The target is a START domain-containing protein.

Target sequence: MPSWILEDDCLVPGRYIRIVYNGPNPFSVYQSTFEILRRVLEIDPADYWERDFRWDVSGDPRGFYVRALVEKKMDSRSVIHFEIIMQGSQPSDPSKNGNLTILVGAKLKTEYKLETPFQQSSLYRALLWIYNFFFYFRIRRGYIKVCNDWLSHLSMAYRALLKLE

Starting minibinder sequence: MLVLERNGKKYLFVFILPDEISPKLLDEIAEEYGAQYVLVMPIDPDGKIIGNPVLNEDGEPVFKFEAKEGIDLEKVKKMAEELIKELFQ

Predicted complex (target, then binder):
């Protein structure tokens, strides 16, 4: 099925907001992540999943790496994909300090489906380009602004959890 | 559960819901199977597996995740069975 796809990072120039933590029980951030995402992004469990989860017990502290994803639909054409990466070390002794790096980022994806032979015509594509650059482009810029606000709130929620400021 | 072994390292692939995961649980299942690495295969809220365990060039297991939809559970199951055959002959 042919499609015209536009994809933009919500954050420019960096892809991620980076949060660094050194202290006790860094794994608790992972355990709190769904609740943070649910509260800030107002999503259901069906919109959340973890694509990577690794727990390394070959030594102490235990190494871990988690990549959590959220899909937030904006309209019939556009979706924001959030990504939270958590990498750190968790001592088996909970009184000892570990470390954690959190990366918070997102991308806006817009898709125009070109399903029928008419929709694949030169005339239809010309009208679609006009619609996109004169009307929908402003909508997409608005979604980027909202996305940045959400990323800022996610960052603040993680910093509050870790008592950073 | 899937257990893979390569170069004397034992990797344990498990299917755990995110709200059940804790350091204690992960350490306990690693010890039970004698594994050095626990890799949690992500399961969406509908219970679908959304990743494939593979080994990279260095022989380390990684998950490849492409998209939320289009996961073929039969392919993932066959890949896991093939990996087990290769590692546990």
């Amino acid at each position: 099925m042919p499609s015209w796809i536009l994809e933009d990072d919500c954050l420019v120039p960096g892809r991620y907001i980076r949060i660094v933590y050194n202290g006790p029980n860094p794994f608790s951030v992972y355990q709190s992540t769904f609740e943070i995402l649910r509260r800030v992004l107002e999503i259901d469990p069906a919109d959340y999943w973890e694509r990577d989860f690794r727990w390394d017990v070959s030594g102490d502290p235990r190494g871990f790496y988690v990549r959590a994803l959220v899909e937030k639909k904006m309209d019939s054409r556009s979706v924001i994909h959030f990504e939270i990466i958590m990498q750190g070390s968790q001592p088996s002794d909970p009184s000892k300090n570990g470390n954690l790096t959190i990366l918070v980022g997102a991308k806006l994806k817009t898709e125009y489906k070109l399903e029928t032979p008419f929709q694949q015509s030169s005339l239809y594509r010309a009208l679609l380009w006009i619609y996109n650059f004169f009307f929908y482009f402003r909508i997409r810029r608005g979604y980027i602004k909202v996305c940045n606000d959400w990323l800022s709130h996610l960052s603040m929620a993680y910093r509050a959890l870790l008592k950073l400021e | 559960m899937l257990v893979l072994e390569r170069n004397g390292k034992k990797y344990l692939f498990v299917f755990i819901l995110p709200d059940e995961i804790s350091p204690k649980l992960l350490d306990e299942i690693a010890e039970e199977y004698g594994a050095q690495y626990v890799l949690v295969m992500p399961i969406d809220p509908d219970g679908k597996i959304i990743g494939n365990p593979v080994l990279n060039e260095d022989g380390e297991p990684v998950f490849k995740f492409e998209a939320k939809e289009g996961i073929d559970l039969e392919k993932v199951k066959k890949m896991a069975e093939e990996l087990i055959k290769e590692l546990f002959q």

All structures and binding effects described here are computed predictions, not measurements.

## Variant 1: L26W, V38F, I50L

What happens when the binder takes L26W, V38F and I50L together? The set is predicted to be damaging, so the starting design remains the baseline. Binder Leu26, in helix 1, and Val38, in strand 3, both rest against target Trp55, while loop residue Ile50 only grazes target Glu50. The variant cannot be placed reliably on the target. Two new aromatic rings may crowd Trp55, but no single change can be blamed.

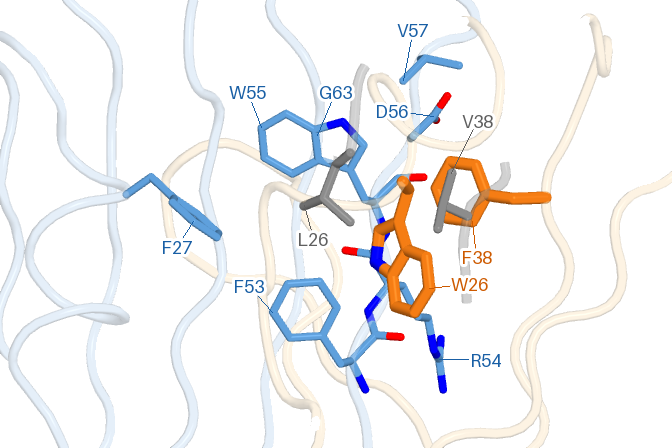
V38F and L26W, laid onto the earlier pose near target Phe53 and Trp55, with old side chains gray, new ones orange and target residues blue. Each close-up shows one of several predicted models, with close polar atoms joined by dashes; the discussion ignores those that don't recur across predictions.

## Variant 2: Q36L

How does the loop change Q36L fare? It is predicted to be damaging and is dropped. Binder Gln36 makes backbone hydrogen bonds with target Val57 and Ser58 and lies against Ser58. Leucine could in principle keep those bonds, yet no dependable binding mode emerges, suggesting that the glutamine side chain matters too.

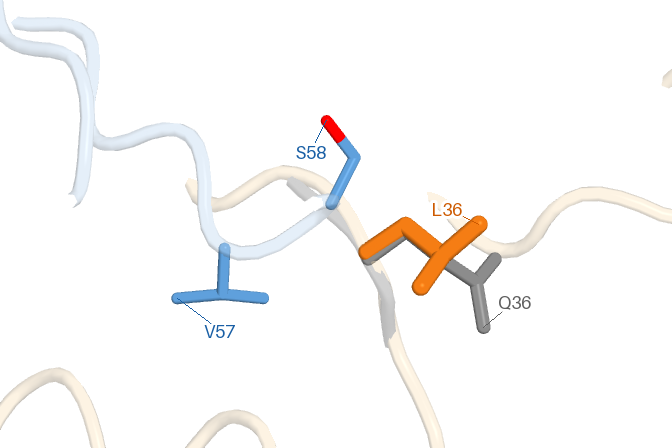
Q36L beside target Val57 and Ser58.

## Variant 3: A30E

What does A30E do in helix 1? The prediction is that it is damaging, and the baseline stands. Binder Ala30 fits against target Val57, whereas with glutamate the binder's position is uncertain. A longer, charged side chain probably suits this close, nonpolar contact poorly.

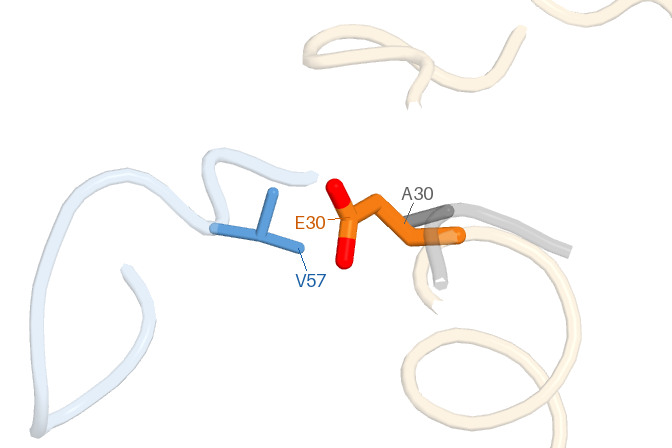
A30E next to target Val57.

## Variant 4: P23L

What follows from P23L, in the same helix? This change is predicted to be damaging, so proline stays. Binder Pro23 nestles among target Phe27, Trp55 and Gln90, and the leucine variant yields no trustworthy complex. Proline's compact ring may fit these aromatic surfaces better, or its rigidity may help shape the helix.

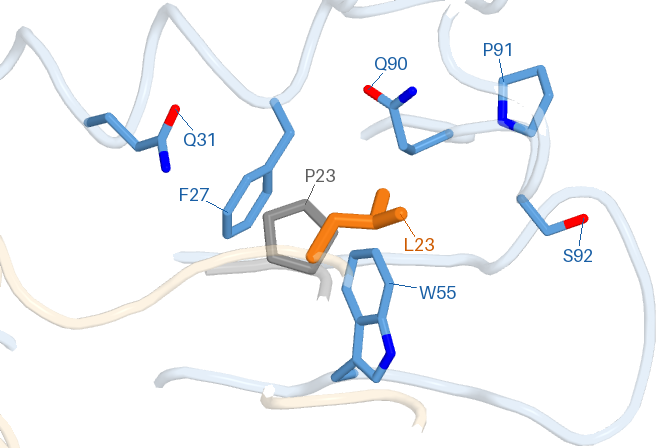
P23L among target Phe27, Trp55 and Gln90.

## Variant 5: P18R

How does the binder respond to P18R in a loop? Arginine is predicted to be advantageous, and this variant becomes the baseline. Binder Pro18 only brushes target Tyr30 and Glu50, whereas the long, positive Arg18 forms a salt bridge with Glu50. That pairing plausibly explains the gain, although the binder also shifts on the target.

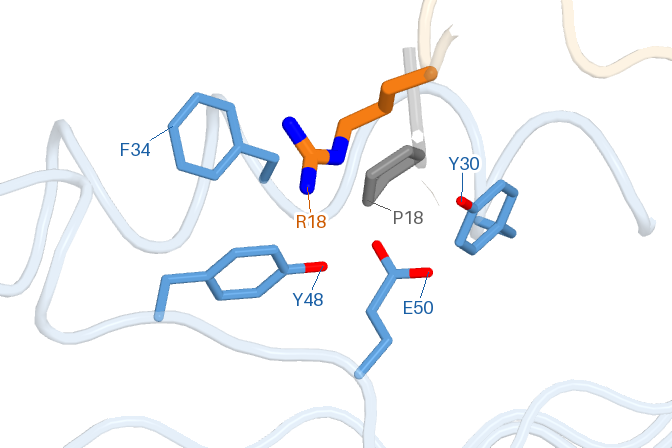
P18R with target Tyr30, Phe34, Tyr48 and Glu50.

## Variant 6: S22T, V40P, D46Y

What comes of combining S22T, V40P and D46Y? Together they are predicted to be advantageous, and all are carried forward. In the binder's loops, position 22 still skims target Phe27 and Gln31, and position 46 still has no lasting contact. In strand 3, Pro40 keeps valine's contact with target Phe53 but, lacking an amide hydrogen, loses the backbone hydrogen bond.

Elsewhere, binder Ile50 settles against target Tyr48, and binder Ile50 and Asn52 gain backbone hydrogen bonds with target Glu50. Binder Leu26 loses target Phe53, and binder Pro42 loses target Glu50. The new backbone pairing may outweigh these losses, though which change produces it is unknown.

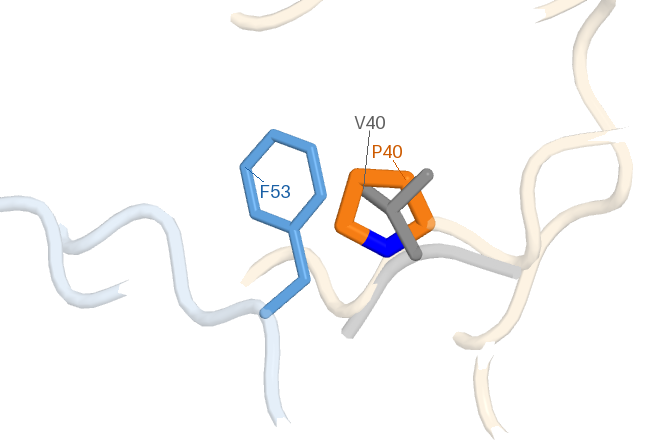
V40P against target Phe53.

## Variant 7: L26K

What is the effect of L26K alone? It is predicted to be severely damaging, and leucine is retained. In the baseline, binder Leu26 lies against target Trp55; with lysine, no reliable complex is found. The likely cost is placing a charge where a hydrophobic side chain covers the tryptophan ring.

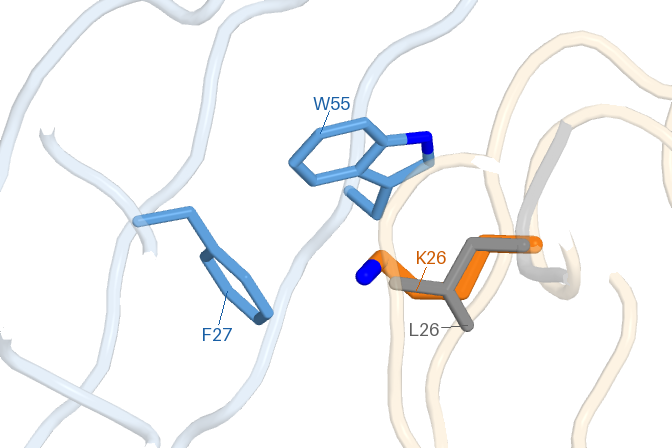
L26K near target Phe27 and Trp55.

## Variant 8: G59M

Does the loop change G59M make a difference? It is predicted to be advantageous and joins the baseline. Binder Gly59 has no persistent contact with the target, and Met59 only just reaches target Arg51. So faint a contact does not explain the gain.

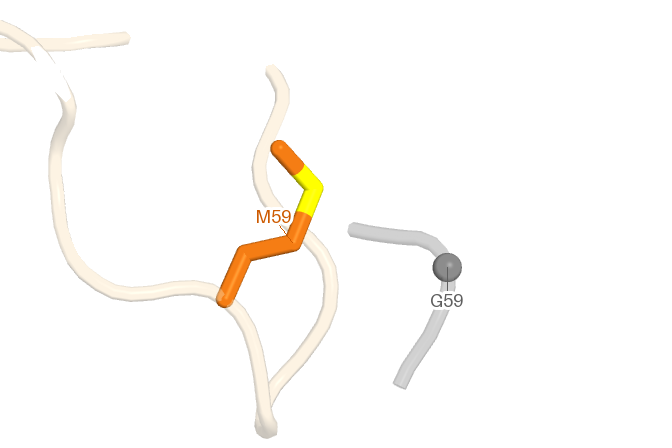
G59M, with the old binder laid onto the new pose and no target residue close enough to be drawn.

## Variant 9: R18M, V38G, L39Y, I50L

How do R18M, V38G, L39Y and I50L perform together? The combination is predicted to be highly damaging and is discarded. In the current baseline, binder Arg18 leans on target Phe34, and binder Val38 meets target Trp55 through both packing and backbone hydrogen bonding. Binder Leu39 and Ile50 make only glancing contacts. The variant has no well-defined placement. Glycine may loosen strand 3 while removing a side chain from Trp55, but the other changes could contribute.

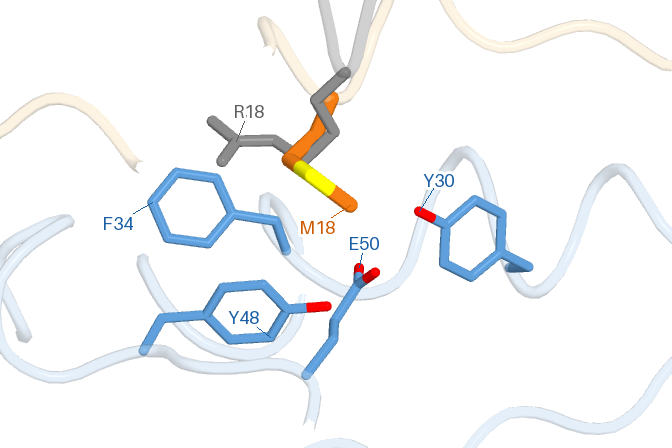
R18M with target Tyr30, Phe34, Tyr48 and Glu50.

## Variant 10: L26I, P40I, E57Y

Where do L26I, P40I and E57Y lead? They are predicted to be damaging as a group, and none is kept. Binder Ile26 still meets target Trp55, binder Ile40 restores the backbone hydrogen bond with target Phe53, and binder Tyr57 newly grazes target Arg51 from a loop. Meanwhile, binder Arg18 moves from target Phe34 to Tyr30, and binder Val38 loses its packing against target Trp55. That last loss may matter most; regaining a hydrogen bond is evidently not enough here.

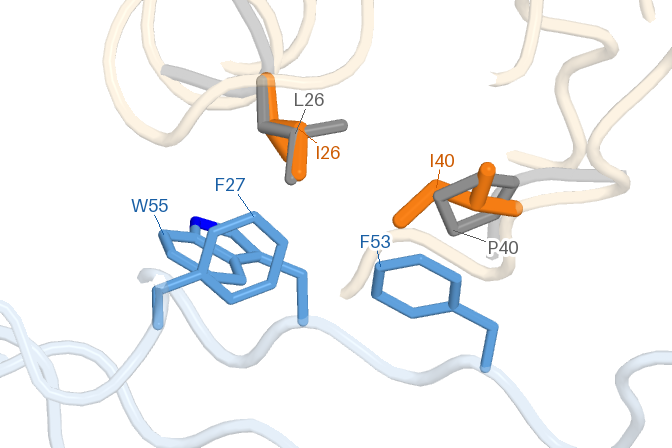
L26I and P40I near target Phe27, Phe53 and Trp55.

## Variant 11: T22V, L26F, Y37G, L39I

What if T22V, L26F, Y37G and L39I arrive together? The result is predicted to be severely damaging, leaving the baseline as it is. Binder Thr22 and Leu39 touch the target only lightly, but binder Leu26 contacts target Trp55, and binder Tyr37 lies along target Arg54 and Asp56. The variant's binding mode is unresolved. Extra bulk at 26 and a flexible glycine in strand 3 are both plausible causes.

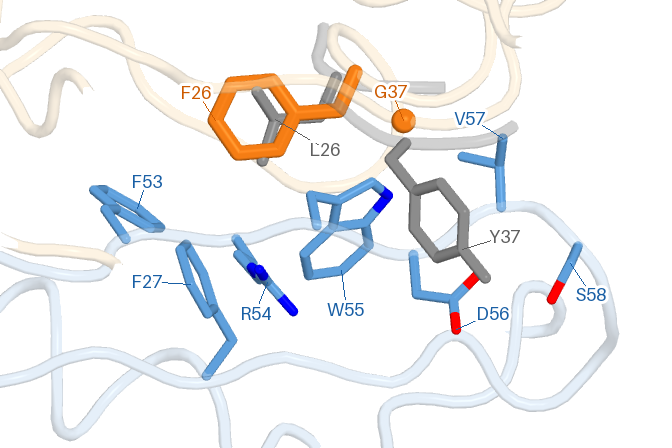
L26F and Y37G near target Phe53, Arg54, Trp55 and Asp56.

## Variant 12: Q36N, L39Y, P40V, K64V

How does the set Q36N, L39Y, P40V and K64V compare with the baseline? It is predicted to be tolerated, with essentially no net change, and is not adopted. Binder Asn36 adds a backbone hydrogen bond with target Ser58, and binder Val40 regains one with target Phe53. Binder Tyr39 and Leu26 gain packing against target Arg54 and Phe53, respectively. However, the salt bridge from binder loop residue Lys64 to target Glu71 disappears, as does the contact of binder Pro42 with target Phe53. Gains and losses appear to cancel.

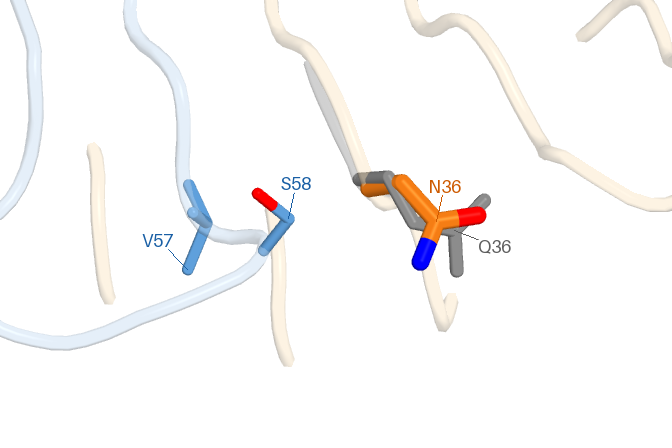
Q36N alongside target Val57 and Ser58.

## Variant 13: D44N, N52S, I84V, L87K

What do D44N, N52S, I84V and L87K bring? This group is predicted to be advantageous and becomes the baseline. Binder position 44, in strand 3, loses a faint contact with target Pro45. Binder Ser52 keeps the backbone hydrogen bond with target Glu50 but gives up asparagine's contact with target Trp49. Positions 84 and 87, in the binder's helix 2, have no stable target contact before or after.

Elsewhere, binder Pro42 loosens from target Phe53, and binder Arg18 trades target Phe34 for packing and hydrogen bonds with Tyr30. That might help, but the same trade occurs in variant 10, so the contacts do not clearly explain the gain.

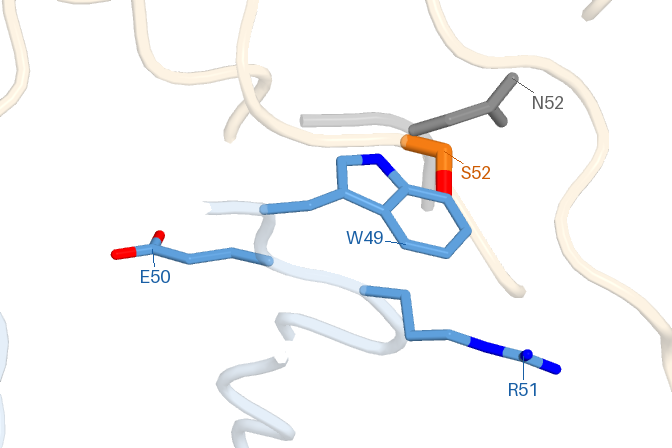
N52S beside target Trp49, Glu50 and Arg51.

## Variant 14: I21W, L26F, D27Y, P42R

What happens with I21W, L26F, D27Y and P42R? Jointly they are predicted to be highly damaging, and the baseline is kept. Binder loop residue Ile21 sits among target Phe27, Tyr30 and Phe53, with binder Leu26 against target Trp55. Binder Asp27, in helix 1, hydrogen-bonds to that tryptophan and forms a salt bridge with target Arg62, while binder Pro42 makes only marginal contacts. No credible arrangement emerges for the variant. The larger rings may overfill this aromatic patch, and tyrosine cannot replace aspartate's charge.

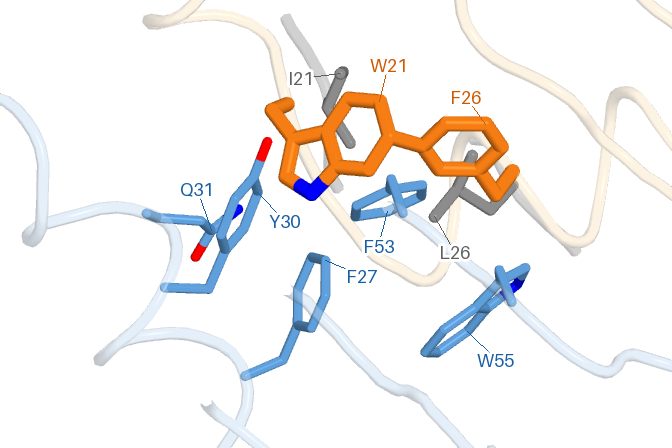
I21W and L26F among target Phe27, Tyr30, Phe53 and Trp55.

## Variant 15: Q36N

What does Q36N do by itself? It is predicted to be damaging, so glutamine remains. Binder Asn36 keeps the backbone hydrogen bond with target Val57 and adds one with Ser58, but loses glutamine's packing against Ser58. Taken with Q36L, this suggests that both length and polarity matter. In variant 12, the accompanying changes or the different baseline may mask the cost.

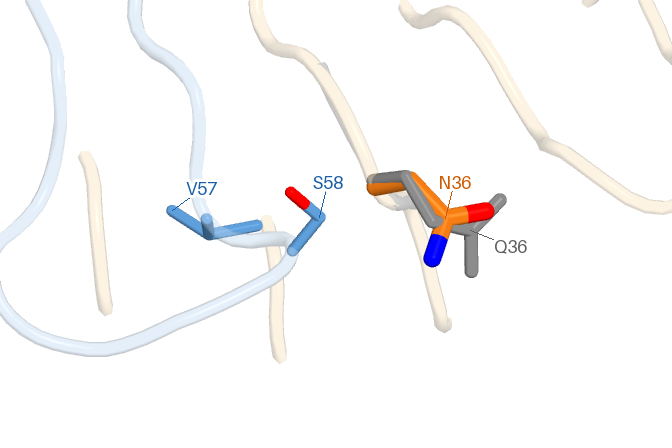
Q36N next to target Val57 and Ser58.

## Variant 16: V54Y

How does V54Y play out in a loop? Tyrosine is predicted to be tolerated but neutral, and valine stays. Either binder residue rests against target Asp52, although binder Pro61 loses its contact with target Arg51 in the variant. The site seems to have room for a ring without rewarding it.

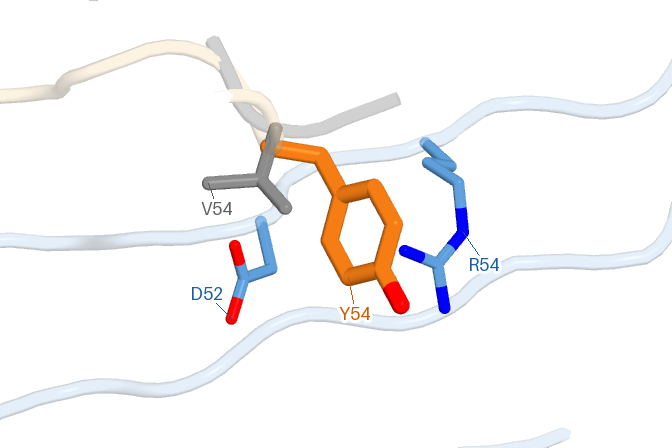
V54Y near target Asp52 and Arg54.

## What the target asks of a binder

The best design overall is variant 13, which carries P18R, S22T, V40P, D44N, D46Y, N52S, G59M, I84V and L87K. Together these are predicted to be highly advantageous relative to the start, and the interface is modelled with confidence.

Final sequence: MLVLERNGKKYLFVFILRDEITPKLLDEIAEEYGAQYVLPMPINPYGKIIGSPVLNEDMEPVFKFEAKEGIDLEKVKKMAEELVKEKFQ

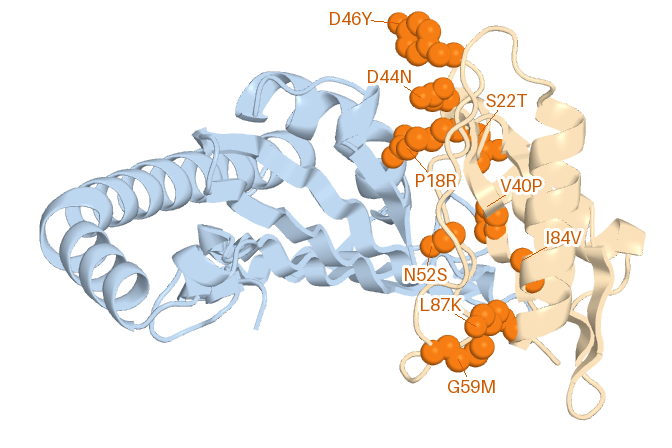
The whole final complex, with the target pale blue, the binder pale orange and side chains that differ from the start as orange spheres.

The predictions favor compact, nonpolar side chains against the target's aromatic patch of Phe27, Tyr30, Phe53 and Trp55. Binder Ile21, Pro23, Leu26, Val38 and Pro40 supply them, while the small Ala30 fits against target Val57. Around this patch, complementary charges are favored: binder Asp27 pairs with target Arg62, and binder Arg18 pairs with target Glu50 while hydrogen-bonding to Tyr30 and Tyr48.

The favored design also pairs backbones, joining binder Gln36 and Val38 to target Val57 and Trp55, and binder Ile50 and Ser52 to target Glu50. Adding a backbone hydrogen bond does not by itself ensure better predicted binding, particularly where packing is lost.

Single changes argue against lysine at binder position 26, glutamate at 30, leucine at 23, and leucine or asparagine at 36. With less certainty, because the evidence comes from combined changes, the predictions also disfavor large aromatics at binder positions 21, 26, 27 and 38, and glycine in place of Tyr37 or Val38 in strand 3.